Target, a HicB family protein from Thermodesulfobacteriota: METYYAGFIPCEGSVSVIFPDVPGCATWGETMEHAFAMAVDALAGHLEVLADDNDPIPQPSTYEVAWEKLRAESAALDFGPLPEGTVVHPVPAPDLDMRTKQVSVSFSKYKLDMIDRKAKAAGMTRSGFLAAAASVYEGQV

Starting binder, a nanobody (VHH): QVQLVESGGGLVQVGGSLRLSCVVSGSITTFASLGWYRQAPGKRREMVADIESNGRKYYAGSVKGRFTISRDNAKKTSYLQMNNVKPEDTGVYYCRLQYFPVYWGQGTQVTVSS

Predicted starting complex, target first:
């Protein structure tokens, strides 16, 4: 399991989360605990999108390099010193095994025909459509 | 050095539509969220909609189904599409950027008239 260091930066009534090694990946939470949960989710989602698009997966750096990058970005934006209470903490990333695995699933003919029609209309393979649909499924409670 | 500039506010009739824009200027390349808050006279500022860097969207219950938030990362712009507006949507709409500090725009007035 890979980990990426994130900066957890106190703000007014919130905690901003920045991933120095993953450009464009940021989130926030109302408390440190909430921000960490959001960080795990944001990192997973960002890396999954990169993998799905066949974009390079950035390599995590060390604690010291992550701090250096965070301070450099703050300086480049002219924010001044990082706020007191800023921490850099490891965040677990999912195992992104990109190799295709063959699996078997069963559907009624009616459901499979529906799936294939929707996949074709979207310009996707059956597998691609099912993966995309699962990614947006929220469930009903 | 980071500034938020709202535009698109104004007078709109009940049931009408309006689109607000918020442009982020400066050298910032990443931010946690870029959202919209509003304040009616005599009321607290409330969240209307928010969109995170990963594209996840949040809406206040009072606007869900009527308003749509979106962003254009290349233009560093957030949009709030306001449809089927109601008198209670009247207020000053503020853009909010969550990053190191929280940044606020100066606000744009939306007035819903009957």
């Amino acid at each position: 399991m890979e980990t990426y260091y994130a900066g957890f930066i106190p703000c007014e009534g919130s905690v901003s989360v920045i991933f120095p090694d993953v450009p464009g990946c940021a989130t926030w939470g109302e408390t440190m605990e909430h921000a960490f949960a959001m960080a795990v989710d944001a990192l997973a989602g960002h890396l999954e999108v990169l993998a799905d698009d066949n974009d390079p997966i950035p390599q995590p750096s060390t604690y010291e390099v992550a701090w250096e990058k965070l301070r450099a970005e703050s300086a480049a934006l002219d924010f001044g010193p990082l706020p007191e209470g800023t921490v850099v903490h490891p965040v677990p990333a999912p195992d992104l095994d990109m190799r295709t695995k063959q699996v078997s699933v069963s559907f009624s003919k009616y459901k499979l025909d529906m799936i294939d029609r929707k996949a074709k209309a979207a310009g996707m393979t059956r597998s691609g459509f099912l993966a995309a649909a699962a990614s947006v499924y929220e469930g009903q409670v | 050095q980071v500034q938020l500039v709202e535009s698109g506010g104004g007078l709109v009739q009940v049931g009408g539509s309006l689109r607000l824009s918020c442009v982020v200027s400066g050298s910032i390349t990443t931010f946690a969220s870029l959202g919209w808050y509003r304040q009616a006279p005599g009321k607290r500022r409330e969240m209307v909609a928010d969109i995170e860097s990963n594209g996840r969207k949040y809406y206040a219950g009072s606007v869900k189904g009527r308003f749509t938030i979106s962003r254009d990362n290349a233009k560093k712009t957030s949009y709030l599409q306001m449809n089927n507006v109601k008198p209670e949507d009247t207020g000053v709409y503020y853009c909010r950027l969550q990053y190191f500090p929280v940044y606020w725009g100066q606000g744009t007035q939306v007035t819903v008239s009957s």

The site centers on target strands bearing Ile9, Ser14, Ser16, Ile18 and Ala26 to Trp28. Beside them lie helical Leu70, Glu73, Ser74 and Leu77, and loop residues Gly24, Phe79 and Leu82. The binder's CDR1 and CDR2 meet the stretch around target Ala26, while CDR3 reaches from the strands to the helix.

Numbering is sequential along each chain, without an antibody scheme. All structures and binding effects described here come from computational prediction, not from experiment. Each variant is built on and compared with the template, the best design up to that point.

## Variant 1: I28F and F100T

I28F with F100T comes out behind in the prediction, and no reliable pose emerges. In the template, binder Ile28 rests on target Leu77, and binder Phe100 nestles among target Ile9, Leu70, Ser74, Phe79 and Leu82. A small, polar threonine probably underfills this largely hydrophobic pocket, though I28F may also contribute.

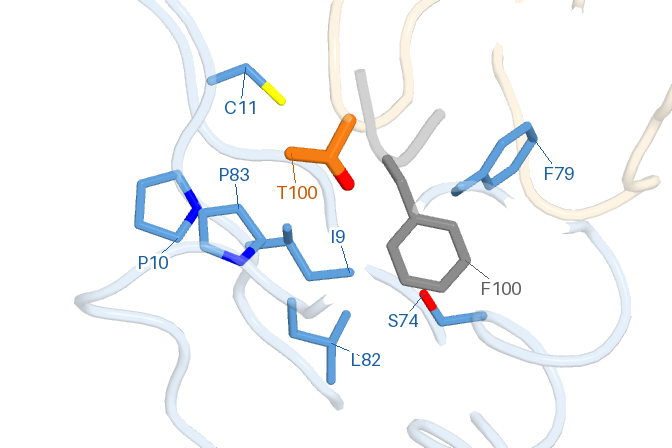
F100T near target Ile9, Ser74, Phe79 and Leu82, with the old side chain gray, the new one orange and target residues blue. In every panel, a dashed line is a polar contact in that particular model; the text counts only contacts that most of the models share.

## Variant 2: Q98Y and Y99K

Q98Y with Y99K is computed to be unfavorable, leaving the binder's placement uncertain. Binder Gln98 normally hydrogen-bonds to target Ser14 and Ser16, while binder Tyr99 lies against target Ile18, Leu77 and Phe79. Tyrosine may be too bulky for the polar spot, and lysine would bring a charge among nonpolar groups.

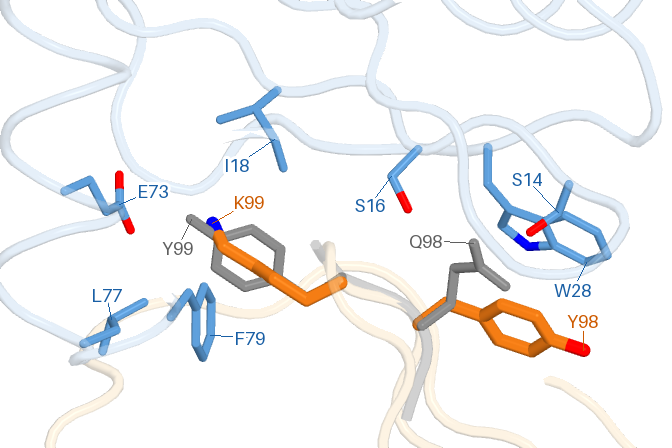
Q98Y and Y99K laid onto the template's pose, near target Ser14, Ser16, Ile18 and Phe79.

## Variant 3: T30Y, E52M and Y99F

T30Y, E52M and Y99F together come out far ahead in the prediction, and this variant becomes the template. Binder Thr30 touches only target Gly24, whereas Tyr30 also reaches target Ala26 and hydrogen-bonds to target Glu73. Binder Phe99 gives up its predecessor's bond to that glutamate but keeps the hydrophobic contacts and a backbone hydrogen bond to target Ser16.

Binder Met52 trades a hydrogen bond to target Thr27 for packing against Thr27 and Trp28. Broader nonpolar contact, with Glu73 still partnered, plausibly explains the gain, but no single substitution can be credited.

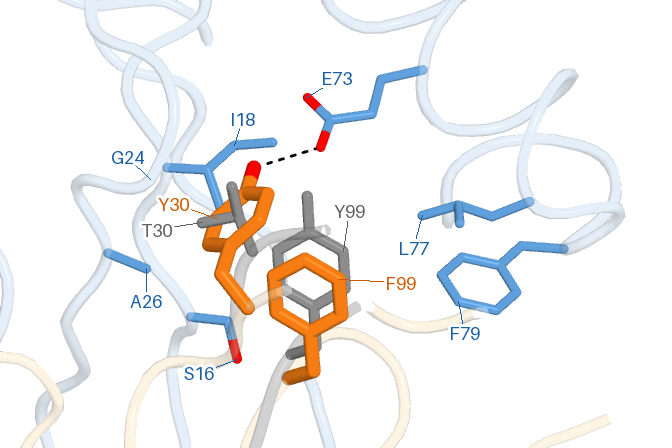
Y99F and T30Y among target Ile18, Gly24, Ala26, Glu73 and Phe79.

## Variant 4: A32S and Y103W

A32S with Y103W falls far behind in the prediction. Binder Ser32 gains a hydrogen bond to the backbone of target Thr27 and loses alanine's contact with target Trp28. Binder Trp103 meets target Phe79 more fully than tyrosine does, and binder Asp50 and Tyr58 pick up target Trp28 and Met38, respectively. These mostly added contacts do not explain the decline.

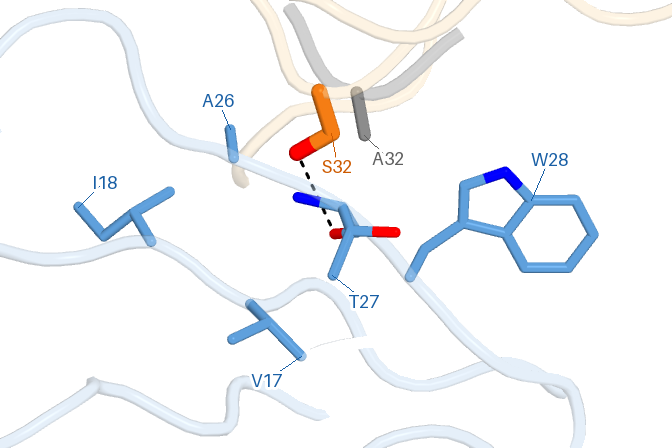
A32S beside target Ala26, Thr27 and Trp28.

## Variant 5: Y30L and F99I

The pair Y30L and F99I is computed to be strongly unfavorable. Binder Leu30 reaches target Ile18 but loses Glu73, and binder Ile99 keeps target Phe79 while releasing Ile18 and Leu77. The smaller aliphatic side chains seem to span this surface less well than rings do.

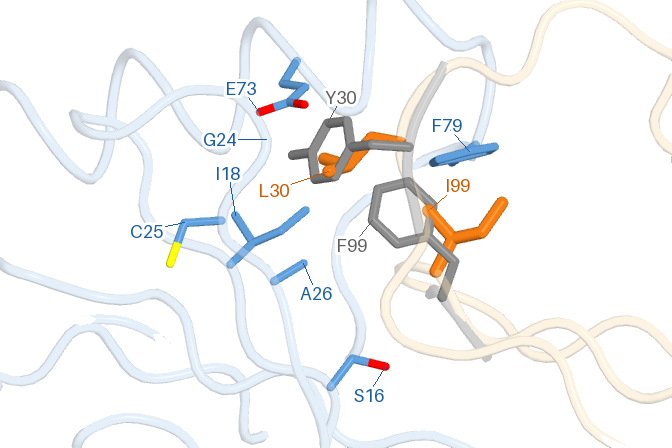
Y30L and F99I near target Ile18, Ala26, Glu73 and Phe79.

## Variant 6: S33L and V102A

With S33L and V102A, the design comes out far behind in the prediction and has no dependable pose. Leucine cannot reproduce the hydrogen bond from binder Ser33 to target Trp28 and may crowd its ring. Alanine would also trim the contact between binder Val102 and target Glu12.

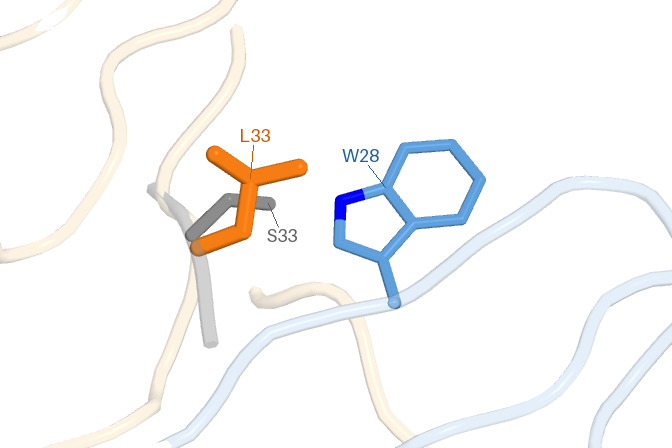
S33L laid onto the template's pose, beside target Trp28.

## Variant 7: R96Y, F100Y and V102F

Combining R96Y, F100Y and V102F is computed to be highly unfavorable, and the complex is not modelled convincingly. In the template, binder Arg96 grazes target Ser14 and Trp28, binder Phe100 occupies the pocket, and binder Val102 touches target Glu12. Two additional rings might disturb CDR3, but the three effects cannot be separated here.

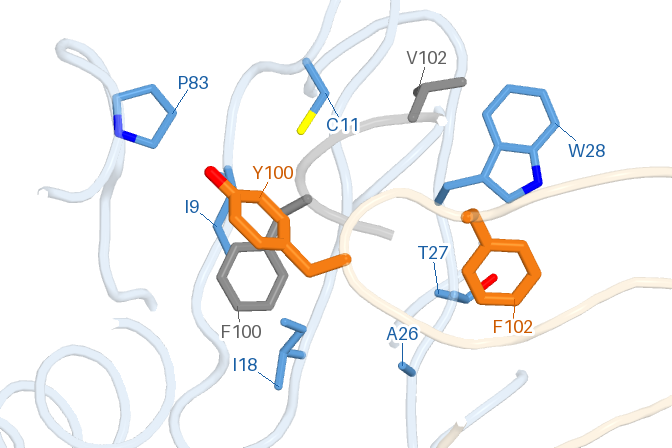
F100Y and V102F shown with target Ile9, Cys11, Ile18 and Trp28.

## Variant 8: Y30W and P101I

Y30W with P101I comes out ahead in the prediction, and both are carried forward. Binder Trp30 gives up target Glu73 and lies across Gly24, Cys25 and Ala26. Binder Ile101 rests on target Phe79, as proline does.

Binder Asp50 and Arg96 gain hydrogen bonds to target Trp28 and Ser14, respectively, while binder Ala32 and Met52 each shed a contact. The benefit could come from the broader ring or from freeing the CDR3 backbone of proline's constraint.

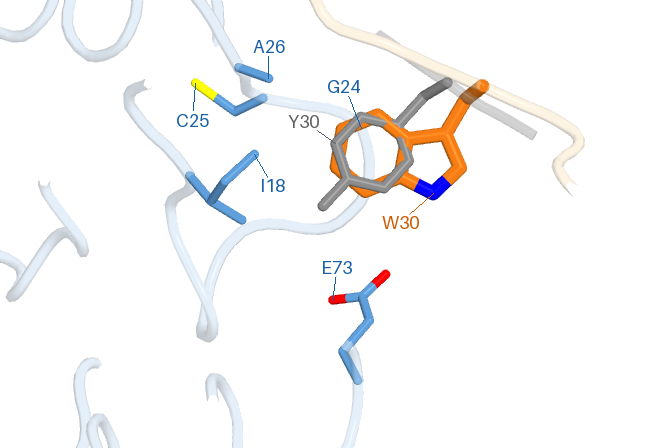
Y30W near target Gly24, Cys25, Ala26 and Glu73.

## Variant 9: I28F, S33T and Y103N

I28F, S33T and Y103N put the design far behind in the prediction. Binder Phe28 only brushes target Leu77, binder Thr33 touches target Trp28 without serine's hydrogen bond, and binder Asn103 lets go of target Phe79. Binder Trp30 and Ala32 also lose target Ala26, suggesting that CDR1 has shifted.

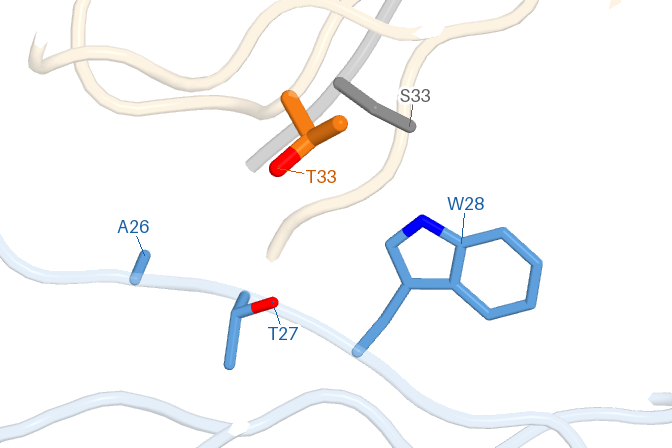
S33T beside target Ala26, Thr27 and Trp28.

## Variant 10: R96A, F100M and V102A

The set R96A, F100M and V102A is computed to be strongly unfavorable, with no credible binding geometry. The alanines remove the side chains through which binder Arg96 and Val102 reach target Ser14 and Cys11. Methionine is hydrophobic, but may fill the pocket less firmly than the flat ring of binder Phe100.

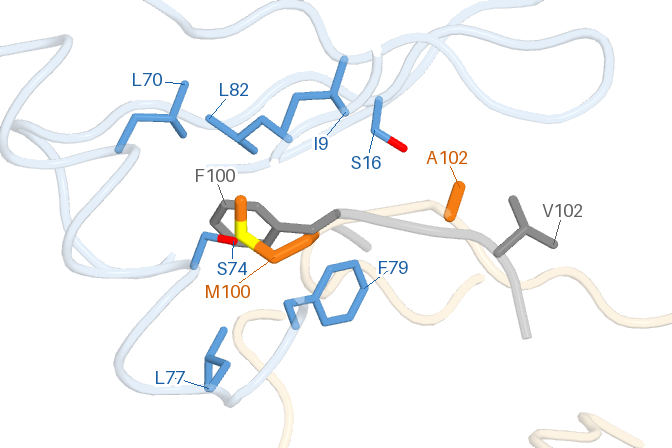
F100M and V102A shown with target Ile9, Leu70, Phe79 and Leu82.

## Variant 11: K57R and F100D

K57R with F100D comes out far behind in the prediction and cannot be placed reliably. Binder Lys57 has no persistent target contact and arginine preserves its charge, making F100D the likelier cause. Aspartate would put a negative charge in the hydrophobic pocket, close to target Glu73.

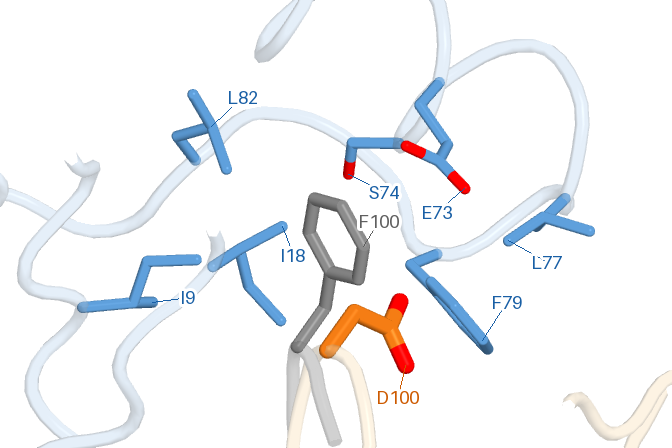
F100D laid onto the template's pose, among target Ile9, Ile18, Glu73 and Phe79.

## Variant 12: R56S and R96S

R56S with R96S is computed to be very unfavorable, and the pose becomes uncertain. Binder Arg56 forms a salt bridge with target Asp41, and binder Arg96 hydrogen-bonds to target Ser14. Serine is uncharged and probably too short for either role.

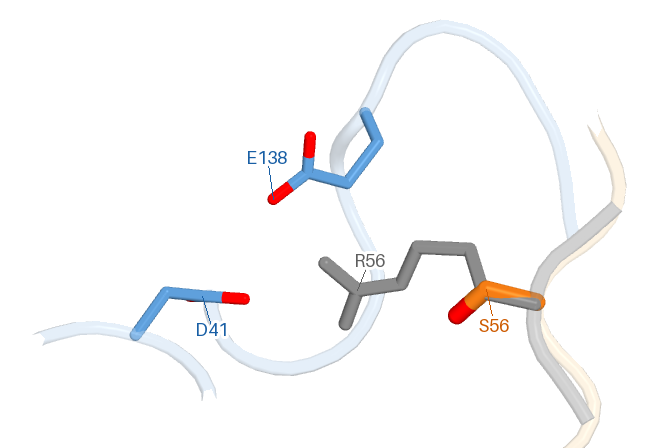
R56S laid onto the template's pose, with target Asp41 and Glu138.

## Variant 13: W30T, F99W and I101R

Together, W30T, F99W and I101R come out behind in the prediction. Binder Thr30 makes no lasting target contact, and binder Trp99 exchanges target Leu77 for Ala26. Binder Arg101 replaces packing on target Phe79 with hydrogen bonds to the backbone of Phe79 and Pro81, while binder Tyr103 loses Phe79. The new polar contacts apparently fail to repay the lost packing.

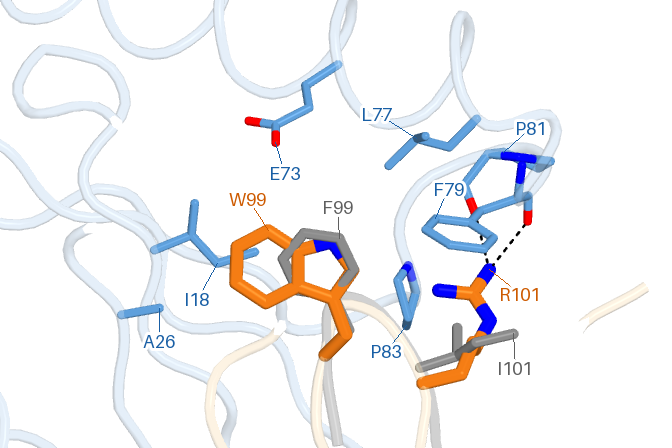
F99W and I101R near target Ile18, Ala26, Phe79 and Pro81.

## Variant 14: I28V, S53K and Q98N

For I28V, S53K and Q98N, the computed effect is strongly unfavorable, and no trustworthy pose is found. Shortening binder Ile28 and Gln98 may leave target Leu77, Ser14 and Ser16 out of reach. Lysine also replaces the compact binder Ser53, which hydrogen-bonds to the backbone of target Ala26.

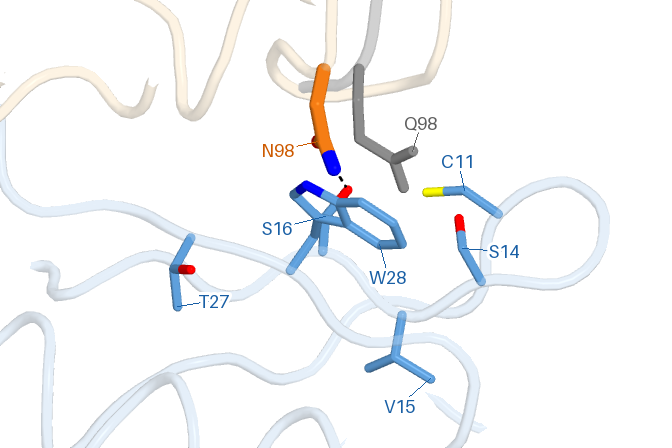
Q98N near target Ser14, Ser16 and Trp28.

## Variant 15: S33T and S53T

S33T with S53T ends up far behind in the prediction. Binder Thr53 keeps its bond to target Ala26 and adds one to the Gly24 backbone, but binder Thr33 again lacks the bond to target Trp28. Binder Trp30 and Ala32 lose the same contacts as in variant 9. This recurrence suggests that the extra methyl group at position 33 displaces CDR1.

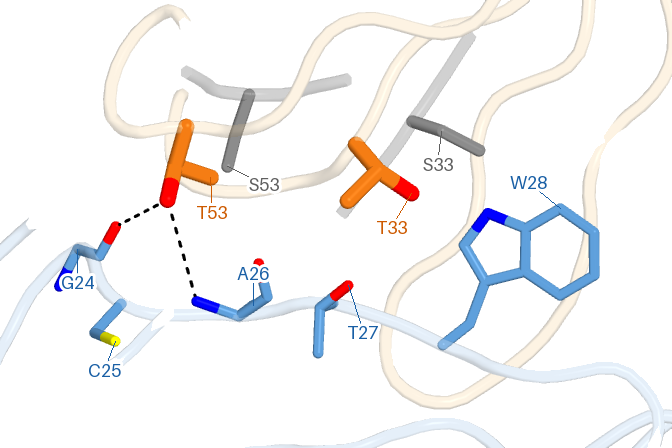
S53T and S33T along target Gly24 to Trp28.

## Variant 16: W30F, D50T and R56H

The combination of W30F, D50T and R56H is computed to be unfavorable. Binder Phe30 retains target Gly24 and Ala26 but not Cys25. Binder Thr50 and His56 only skim target Trp28 and Asp41, where the template has a hydrogen bond and a salt bridge. Losing these polar links may account for the setback.

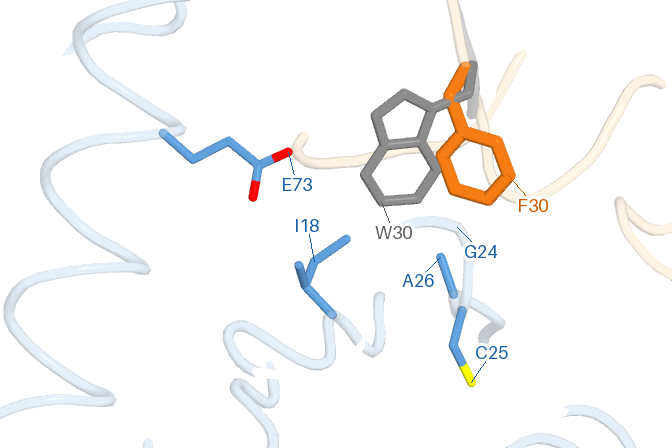
W30F near target Gly24, Cys25 and Ala26.

## Variant 17: Q98R and F99I

Q98R with F99I comes out far behind in the prediction. Binder Arg98 preserves the hydrogen bonds to target Ser14 and Ser16. Binder Ile99, however, loses target Ile18 and Leu77, and the backbone bond to target Ser16 passes to binder Phe100. As in variant 5, isoleucine appears a poor replacement for the ring, though arginine may share responsibility.

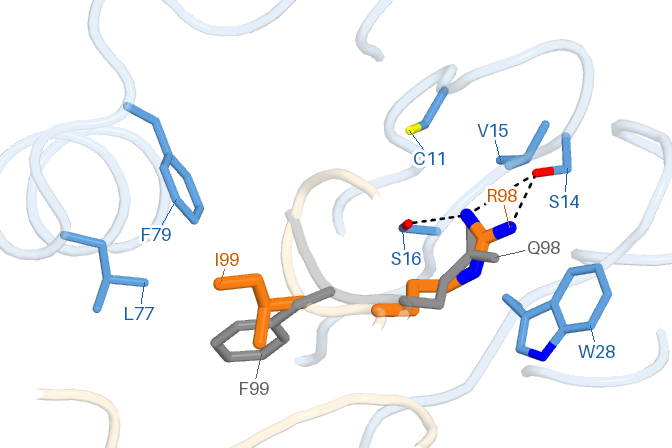
Q98R and F99I near target Ser14, Ser16, Trp28 and Phe79.

## Variant 18: W30Y and F100Y

W30Y with F100Y is computed to be favorable, and both are retained. Binder Tyr30 gives up target Cys25 and recovers the hydrogen bond to Glu73. Binder Tyr100 keeps all of phenylalanine's pocket contacts and adds a second bond to that glutamate, although binder Arg96 loses its bond to target Ser14.

Pairing two hydroxyls with one carboxylate while keeping the pocket filled is a plausible source of the gain. The result also suggests that variant 7 suffers from R96Y, V102F or its different template, rather than from F100Y itself.

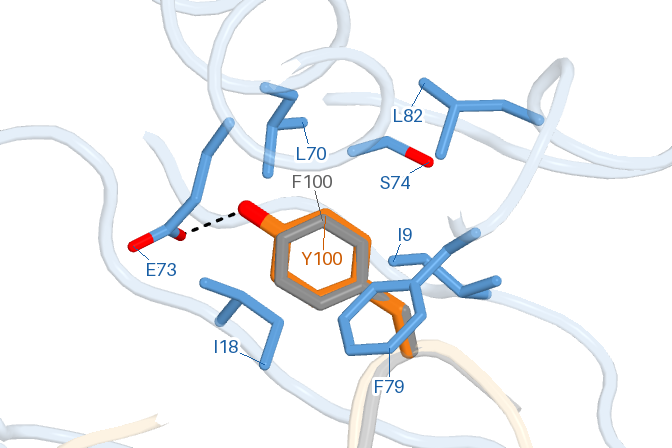
F100Y among target Ile9, Ile18, Leu70, Glu73, Ser74, Phe79 and Leu82.

## What the target asks of a binder

Variant 18 is the best design overall. Carrying T30Y, E52M, Y99F, F100Y and P101I, it comes out far ahead of the starting nanobody in the prediction, with a confidently modelled interface.

Final sequence: QVQLVESGGGLVQVGGSLRLSCVVSGSITYFASLGWYRQAPGKRREMVADIMSNGRKYYAGSVKGRFTISRDNAKKTSYLQMNNVKPEDTGVYYCRLQFYIVYWGQGTQVTVSS

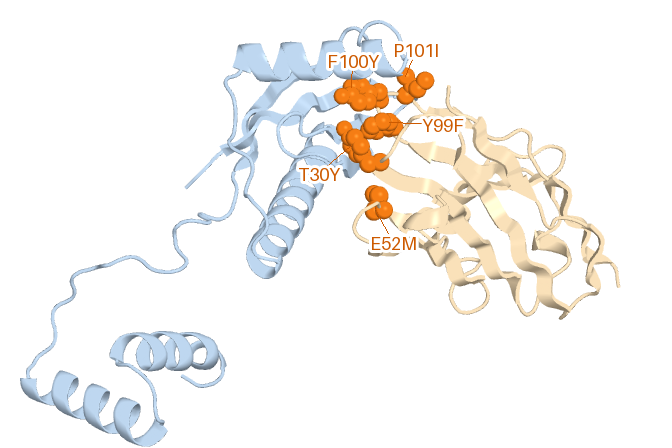
The final complex, with the target pale blue, the binder pale orange and side chains that differ from the start as orange spheres.

Because substitutions are tested in groups, preferences at single positions remain inferences. The predictions favor aromatic side chains at three binder positions: tyrosine or tryptophan at 30 over target Gly24 and Ala26, phenylalanine at 99 against target Ile18 and Phe79, and a six-membered ring at 100 in the pocket. The best modelled arrangement uses tyrosines at 30 and 100, both bonded to target Glu73. Binder Ile28, Met52, Ile101 and Tyr103 supply the surrounding packing on target Leu77, Trp28 and Phe79.

Along the strands, the predictions favor keeping binder Ala32, Ser33 and Ser53 small, with Asp50 bonded to target Trp28 and Gln98 to target Ser14 and Ser16. They also favor retaining binder Arg56 opposite target Asp41, along with binder Arg96 and Val102. The changes they point away from are a nonaromatic residue at 30, 99 or 100, added bulk at 33, and removal of the arginines.